Engineer: A lone cysteine lies on a helix at this site, beside a strand rich in phenylalanine. The target is ubiquitin-conjugating enzyme E2 W, and the binder is a 69-residue miniprotein.

The target sequence: MCHLFQQGEKFELEFNFGPNYPLESPQVIFVGNNVPIHPHIYSNGHICLDVLYNHWSPVQTVASICLSLQSMLSSCTKKEPPPDNATYVKTARANPKHTAWAFHDDTV

The starting binder: MSEEELERITRELAEKHGGLYFELEYDARRNKLLITLYRIEGKRPSAVKIVDDPENGRIRARSEPEEAQ

Structure prediction before any mutation:
Amino acid sequence: MCHLFQQGEKFELEFNFGPNYPLESPQVIFVGNNVPIHPHIYSNGHICLDVLYNHWSPVQTVASICLSLQSMLSSCTKKEPPPDNATYVKTARANPKHTAWAFHDDTV
Amino acid sequence: MSEEELERITRELAEKHGGLYFELEYDARRNKLLITLYRIEGKRPSAVKIVDDPENGRIRARSEPEEAQ
């Protein structure tokens, strides 16, 4: 079981809305000294969540993004970083929207 | 983003994520929203408070614990 939000834990999430929001997704990253450990969250705060990138829709809202994040965090069965975390963080740009994300398709 | 919109988002998050507290701070100058998520043991949010900081162009909204009133 993945135990997020232990007593006293705070996670900080930053939305950076560009001039084309909501036609384009906001930049959404975890910031601060306490980034969640999760297979889809990199230690630099970048988030591998498809609605932020290739599945963005202008009908998405701050609340709907947070719901998607909560669902991703709650479905976690192991508290571990992404397997490529060290490599990604070493070479990542500041804006995760520049990353060529690969999202797992488990509908096979 | 308006004070009313921040209050609405904060209330919606508190209702949908029972047991989690949300603090939202909007920085109008940078067009950035900071959301702080946390849990207080044995408590759940029951209200939303708005704090206006016009000196810095910021508006804050936070869920309040049931016992904090």

How do they meet?

Analyst: The binder's second strand pairs with the target's strand from Phe11 to Phe17, while its first helix rests against the target helix bearing Cys66. All structures and binding changes here are computed, not measured. Each trial is compared with the reference, the best design so far.

Engineer: The first trial puts glutamate in place of binder Arg8, on the first helix, and phenylalanine in place of Tyr21, on the first strand. Neither has a steady target contact.

Analyst: Predicted binding is stronger, and this becomes the reference. The new residues make no steady contact either, so contacts don't explain the gain.

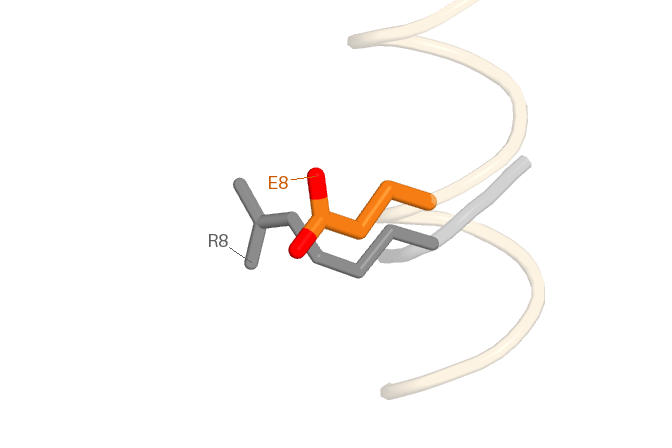
Glutamate in place of binder Arg8, with no target residue near enough to draw; close-ups show old side chains gray, new ones orange and target residues blue. Dashes in these pictures mark polar contacts in a single prediction; the text goes by what most predictions agree on, which may be fewer bonds.

Engineer: What about tyrosine in place of binder Leu13, which touches target Ala63 and Cys66, with isoleucine in place of Thr36, against target Lys10?

Analyst: Predicted affinity falls. Both keep their partners, but binder Leu37 loses target Phe11. The ring may be too bulky between the helices, though either edit could be responsible.

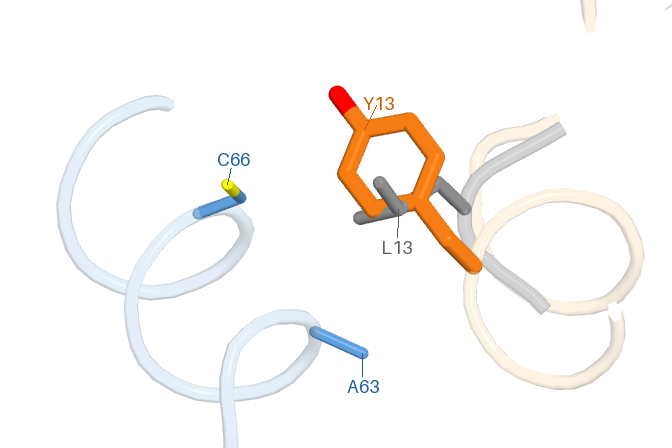
Tyrosine in place of binder Leu13, with target Ala63 and Cys66.

Engineer: Next come lysine in place of binder Glu12, beside target Ala63, and phenylalanine in place of Leu37, which meets target Phe5 and Phe11.

Analyst: Predicted binding is essentially unchanged, so the reference stays. The lysine loses contact, while the ring additionally reaches target Phe30. A loss and a gain may cancel.

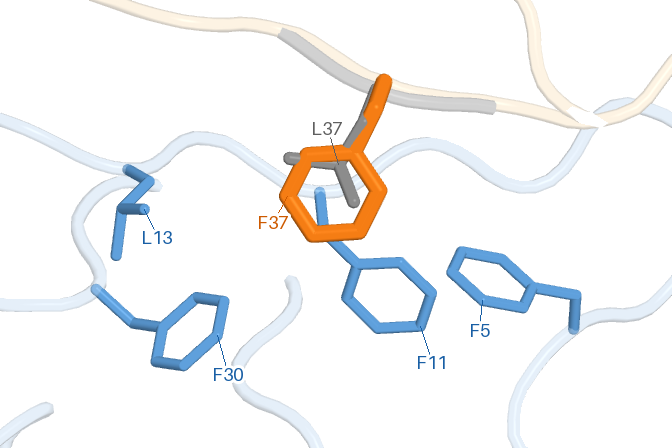
Phenylalanine in place of binder Leu37, with target Phe5, Phe11, Leu13 and Phe30.

Engineer: Binder Asn31 hydrogen-bonds to target Phe17's backbone through both backbone and side chain. Loop residues Arg39 and Glu41 touch target Phe5 and Gln7. Suppose isoleucine goes in place of Asn31, leucine in place of Arg39 and glutamine in place of Glu41?

Analyst: Predicted binding is far weaker, with no reliable placement for the binder. Isoleucine cannot make the side-chain hydrogen bond, a plausible cause among three edits.

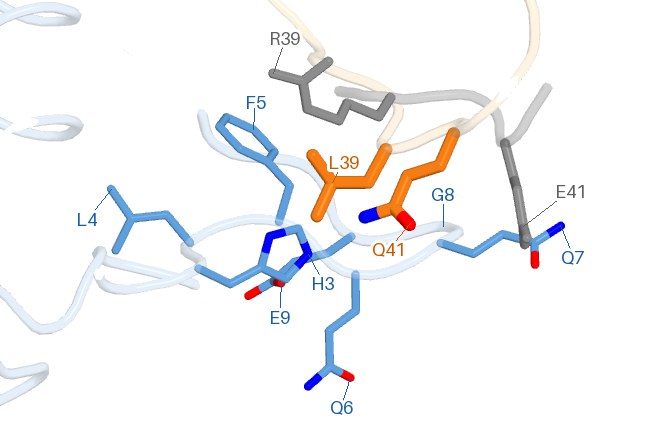
Leucine in place of binder Arg39 and glutamine in place of Glu41, overlaid on the earlier pose near target Phe5 and Gln7.

Engineer: And leucine in place of binder Ile9, against target Val62, with isoleucine in place of Leu20, against target Phe5?

Analyst: Predicted affinity holds steady. Both contacts persist, suggesting these nonpolar spots accept either isomer.

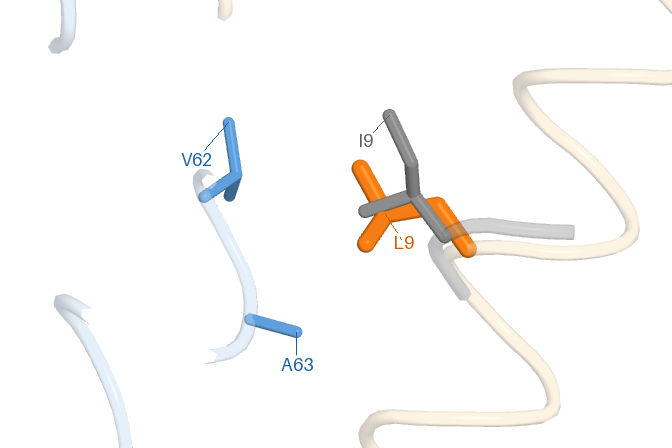
Leucine in place of binder Ile9, with target Val62 and Ala63.

Engineer: Binder His17, just past the helix, touches target Leu67 and hydrogen-bonds to Gln70. Consider phenylalanine in place of His17, plus alanine in place of Leu37, on target Phe5 and Phe11.

Analyst: There is little change in predicted binding. The ring drops the hydrogen bond but adds target Cys66. The alanine keeps its backbone bond to target Phe11 but stops packing against it. These effects may offset each other.

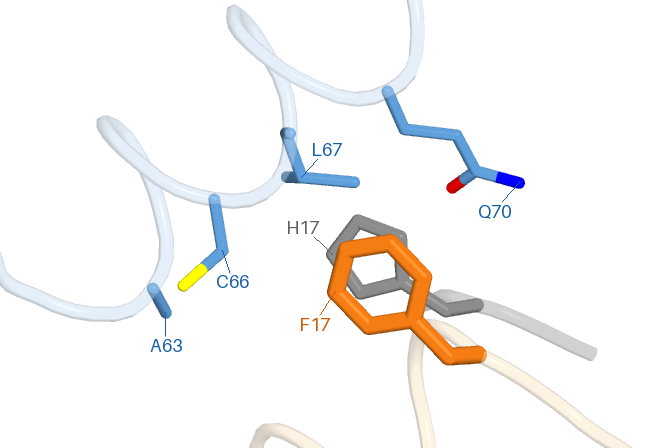
Phenylalanine in place of binder His17, with target Cys66, Leu67 and Gln70.

Engineer: What if phenylalanine goes in place of both binder His17 and Leu37, with isoleucine in place of Lys32, which lies against target Asn16?

Analyst: Predicted affinity again stays level. Both rings reach target Cys66, the one at 37 trading Phe11 packing for target Leu13, and the isoleucine adds target Glu14. Extra contact alone seems insufficient.

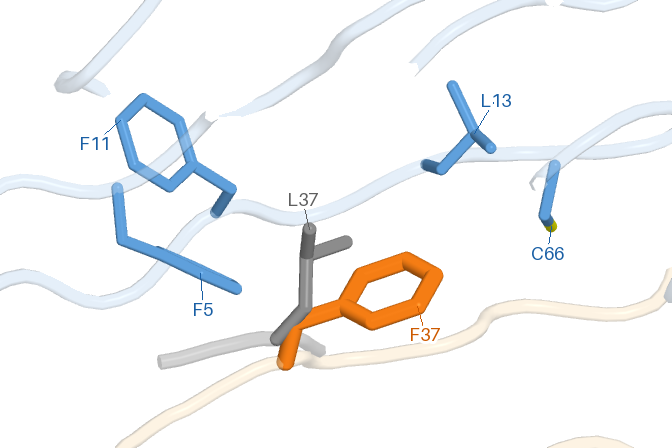
Phenylalanine in place of binder Leu37, with target Phe5, Phe11, Leu13 and Cys66.

Engineer: Now tyrosine in place of binder Glu12, lysine in place of Leu33 and glycine in place of Thr36. The originals touch target Ala63, Phe17 with Val62, and Lys10, respectively.

Analyst: Predicted affinity falls sharply, and no convincing complex emerges. Lysine would bring charge into a nonpolar patch, and glycine tends to destabilize strands, so either could undo the pairing.

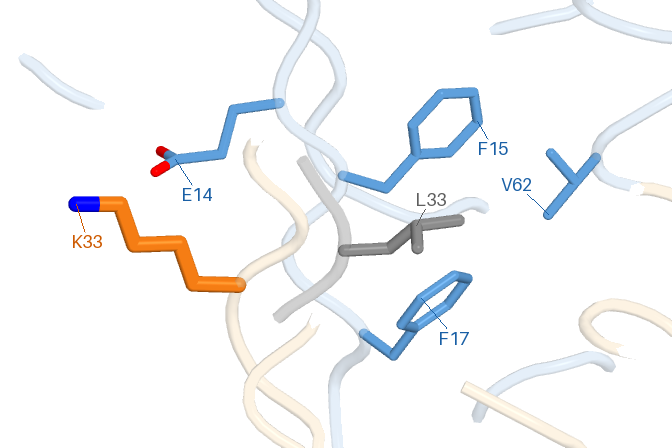
Lysine in place of binder Leu33, overlaid on the earlier pose near target Phe15, Phe17 and Val62.

Engineer: How about glutamine in place of binder His17, tryptophan in place of Asn31 and tryptophan in place of Ile35? The first two meet target Leu67, Gln70 and Phe17 as before, and Ile35 rests on target Phe15.

Analyst: Predicted binding is weaker. Binder Trp35 adds target Leu13, Cys66 and Leu69, but Gln17 only packs against target Gln70, and Trp31 lacks the side-chain hydrogen bond. Contacts also vanish along the binder's strand, perhaps because the bulk displaces it.

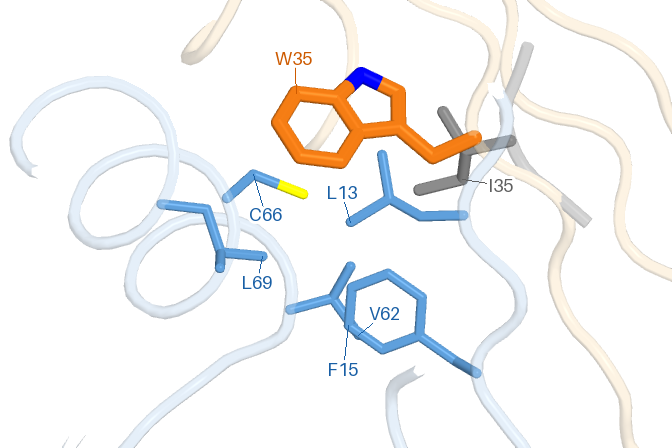
Tryptophan in place of binder Ile35, with target Leu13, Phe15, Cys66 and Leu69.

Engineer: Take valine in place of binder Leu6, aspartate in place of Glu25 and arginine in place of Lys32. Only Lys32 has a steady partner, target Asn16.

Analyst: Predicted affinity rises, making this the reference. Arg32 turns to target Glu14, a suitable opposite charge, while the other two stay out of contact. Elsewhere, binder Glu12 gains a hydrogen bond to target Thr61, Met1 reaches target Phe17, and Leu20 reaches target Gln70, though His17 loses contacts. No single edit can be credited.

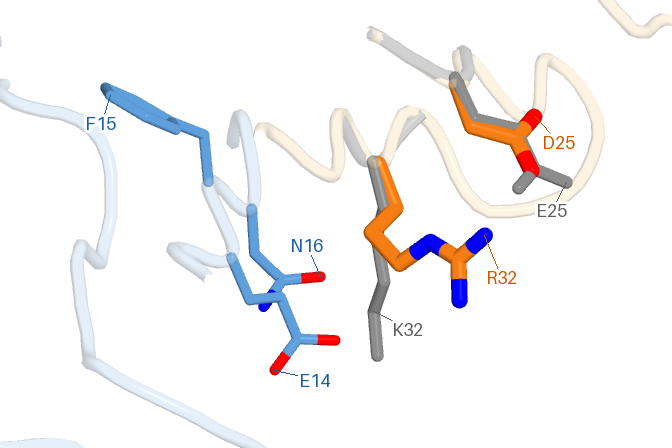
Arginine in place of binder Lys32 and aspartate in place of Glu25, with target Glu14, Phe15 and Asn16.

Engineer: Then histidine in place of binder Glu12, now on target Thr61 and Ala63, and phenylalanine in place of Leu13, on target Ala63 and Cys66?

Analyst: The pair gives lower predicted affinity. Histidine touches target Ala63 and Leu67 but loses the Thr61 bond, and phenylalanine keeps only Cys66. Both losses may contribute.

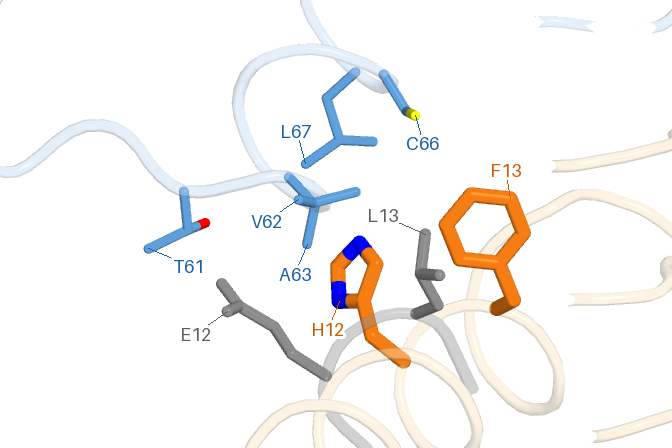
Histidine in place of binder Glu12 and phenylalanine in place of Leu13, with target Thr61, Ala63, Cys66 and Leu67.

Engineer: What of isoleucine in place of binder Asn31, bonded to target Phe17, with leucine in place of Glu41, which just grazes target Gln7?

Analyst: Predicted binding is much weaker, and the binder's position becomes uncertain. Since Glu41 contributes so little contact, suspicion falls on losing Asn31, although both variants with isoleucine there also alter position 41.

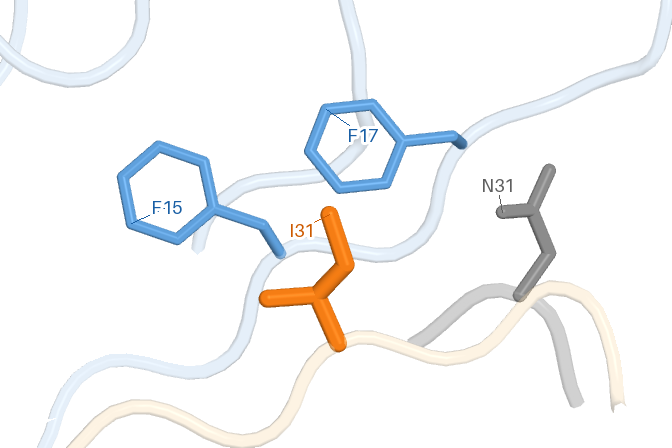
Isoleucine in place of binder Asn31, overlaid on the earlier pose near target Phe15 and Phe17.

Engineer: Back on the binder's helix, facing target Thr61, Ala63 and Cys66: asparagine in place of Glu12 and tyrosine in place of Leu13?

Analyst: Predicted affinity is lower. The shorter asparagine loses contact. Tyrosine leaves target Ala63, keeps Cys66, reaches Leu67 and hydrogen-bonds to Gln70. That new bond apparently cannot repay what is lost.

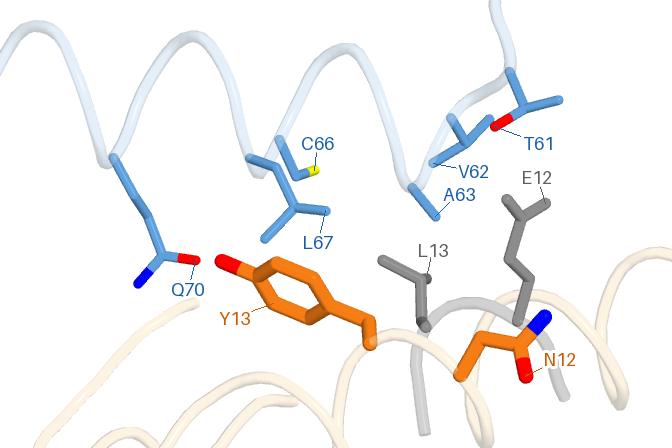
Tyrosine in place of binder Leu13 and asparagine in place of Glu12, with target Thr61, Ala63, Cys66 and Gln70.

Engineer: Suppose glycine goes in place of binder Leu13, on target Ala63 and Cys66, and phenylalanine in place of Asn31, bonded to target Phe17.

Analyst: Predicted affinity falls steeply. Glycine makes no steady contact and may loosen the helix. The ring lies against target Phe17 and retains backbone pairing, but the side-chain hydrogen bond is gone, as is binder Glu12's bond to target Thr61.

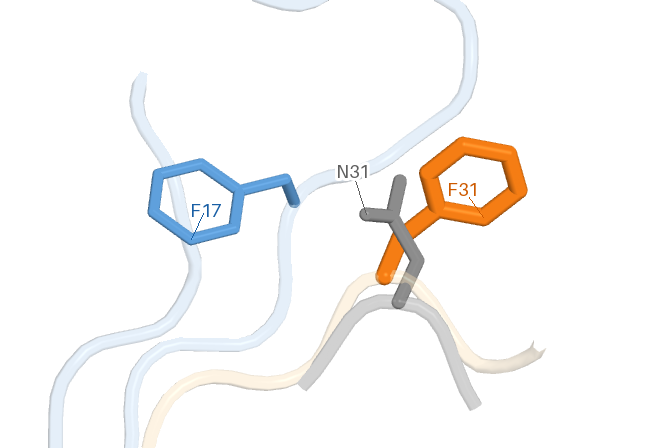
Phenylalanine in place of binder Asn31, with target Phe17.

Engineer: And arginine in place of binder Leu34, against target Glu14, with isoleucine in place of Arg39, which brushes the target's loop around Phe5?

Analyst: Predicted binding is about the same, so neither is kept. Arginine forms a salt bridge with target Glu14, and isoleucine meets target Phe5, Gln6 and Gln7. Such peripheral contacts may gain little over contact with water.

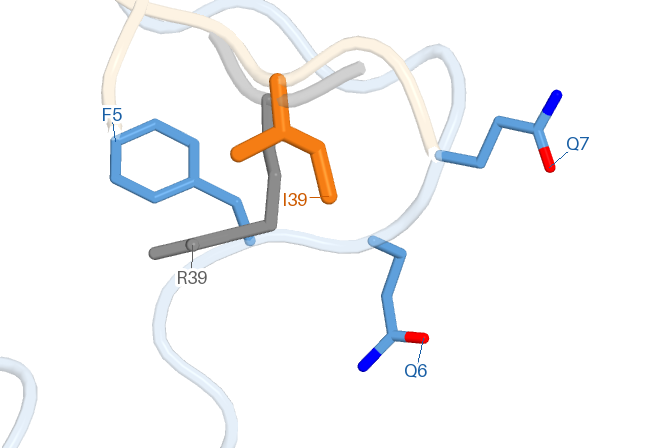
Isoleucine in place of binder Arg39, with target Phe5, Gln6 and Gln7.

Engineer: What about leucine in place of binder Ala14, which has no steady partner, and leucine in place of His17, now bonded through its backbone to target Gln70?

Analyst: Predicted binding is stronger, and the reference takes both edits. Leu17 settles against target Cys66 and Leu67, and binder Arg32 forms a salt bridge with target Glu14. Leucine may fit this nonpolar patch better than the rings or glutamine. Binder Leu14 makes no steady contact but could help by supporting the fold.

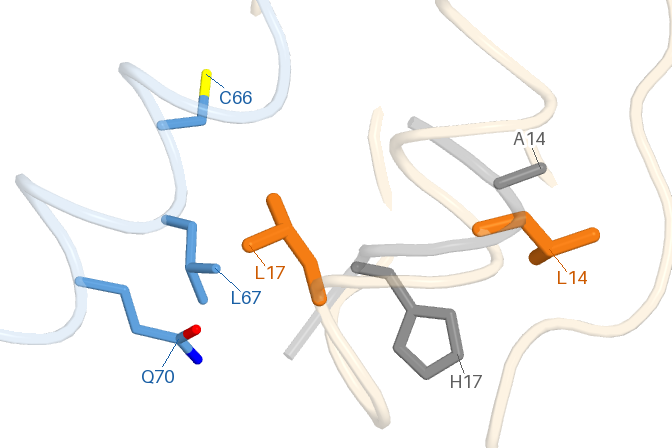
Leucines in place of binder His17 and Ala14, with target Cys66, Leu67 and Gln70.

Engineer: Next, alanine in place of binder Leu37, on target Phe5 and backbone-paired with Phe11, and glutamate in place of Lys49, out of contact on the third strand.

Analyst: Predicted affinity falls. Alanine retains both interactions and glutamate makes none, but binder Glu12 loses target Thr61. An earlier variant tolerated this alanine, so any cost probably depends on context.

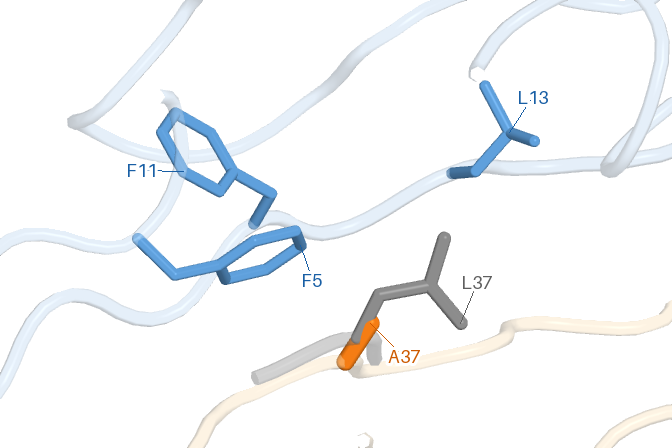
Alanine in place of binder Leu37, with target Phe5, Phe11 and Leu13.

Engineer: And alanine in place of that same Leu37, with valine in place of binder Ile9, on target Val62, and phenylalanine in place of Glu23, which skims target Lys10?

Analyst: This too has weaker predicted binding. Valine and alanine keep their partners, and the ring finds none. Binder Glu12 again loses target Thr61, and Met1 loses target Phe17. Smaller side chains may let the helix shift.

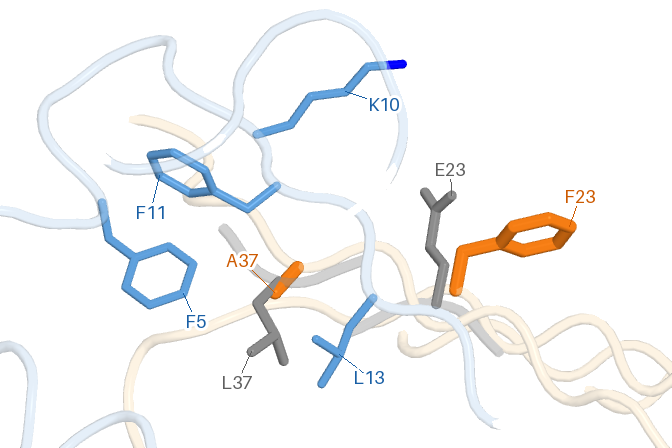
Alanine in place of binder Leu37 and phenylalanine in place of Glu23, with target Phe5, Lys10 and Phe11.

Engineer: Which design comes out best overall?

Analyst: The one carrying Val6, Glu8, Leu14, Leu17, Phe21, Asp25 and Arg32. Its modelled interface is confident, and its predicted binding is far stronger than the starting binder's.

Its sequence: MSEEEVEEITRELLEKLGGLFFELDYDARRNRLLITLYRIEGKRPSAVKIVDDPENGRIRARSEPEEAQ

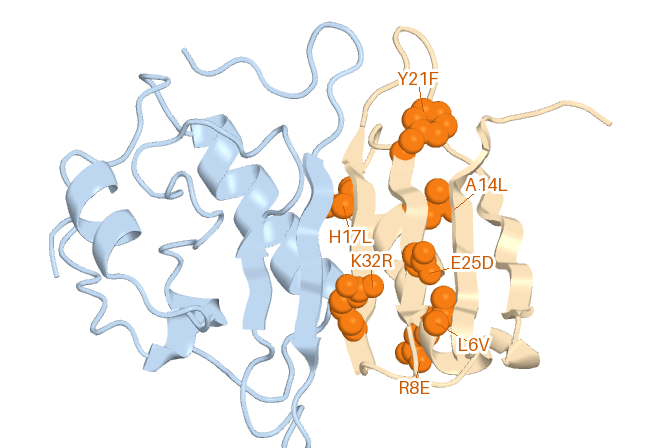
The final complex, with the target pale blue, the binder pale orange and side chains differing from the start as orange spheres.

Engineer: So what does this target want?

Analyst: The predictions favor a binder strand paired with target Phe11 through Phe17. Binder Asn31 caps it with a side-chain hydrogen bond, Leu33, Ile35 and Leu37 cover target phenylalanines, and Arg32 faces target Glu14. Against the target's helix, they favor medium-sized aliphatic side chains at binder positions 9, 13 and 17, with Glu12 reaching target Thr61.

They disfavor rings or glycine at binder position 13, hydrophobic replacements for Asn31, and probably charge at 33, bulk at 35 or glycine within the strand. These lessons all come from combined edits, and added contacts alone often bring no predicted gain.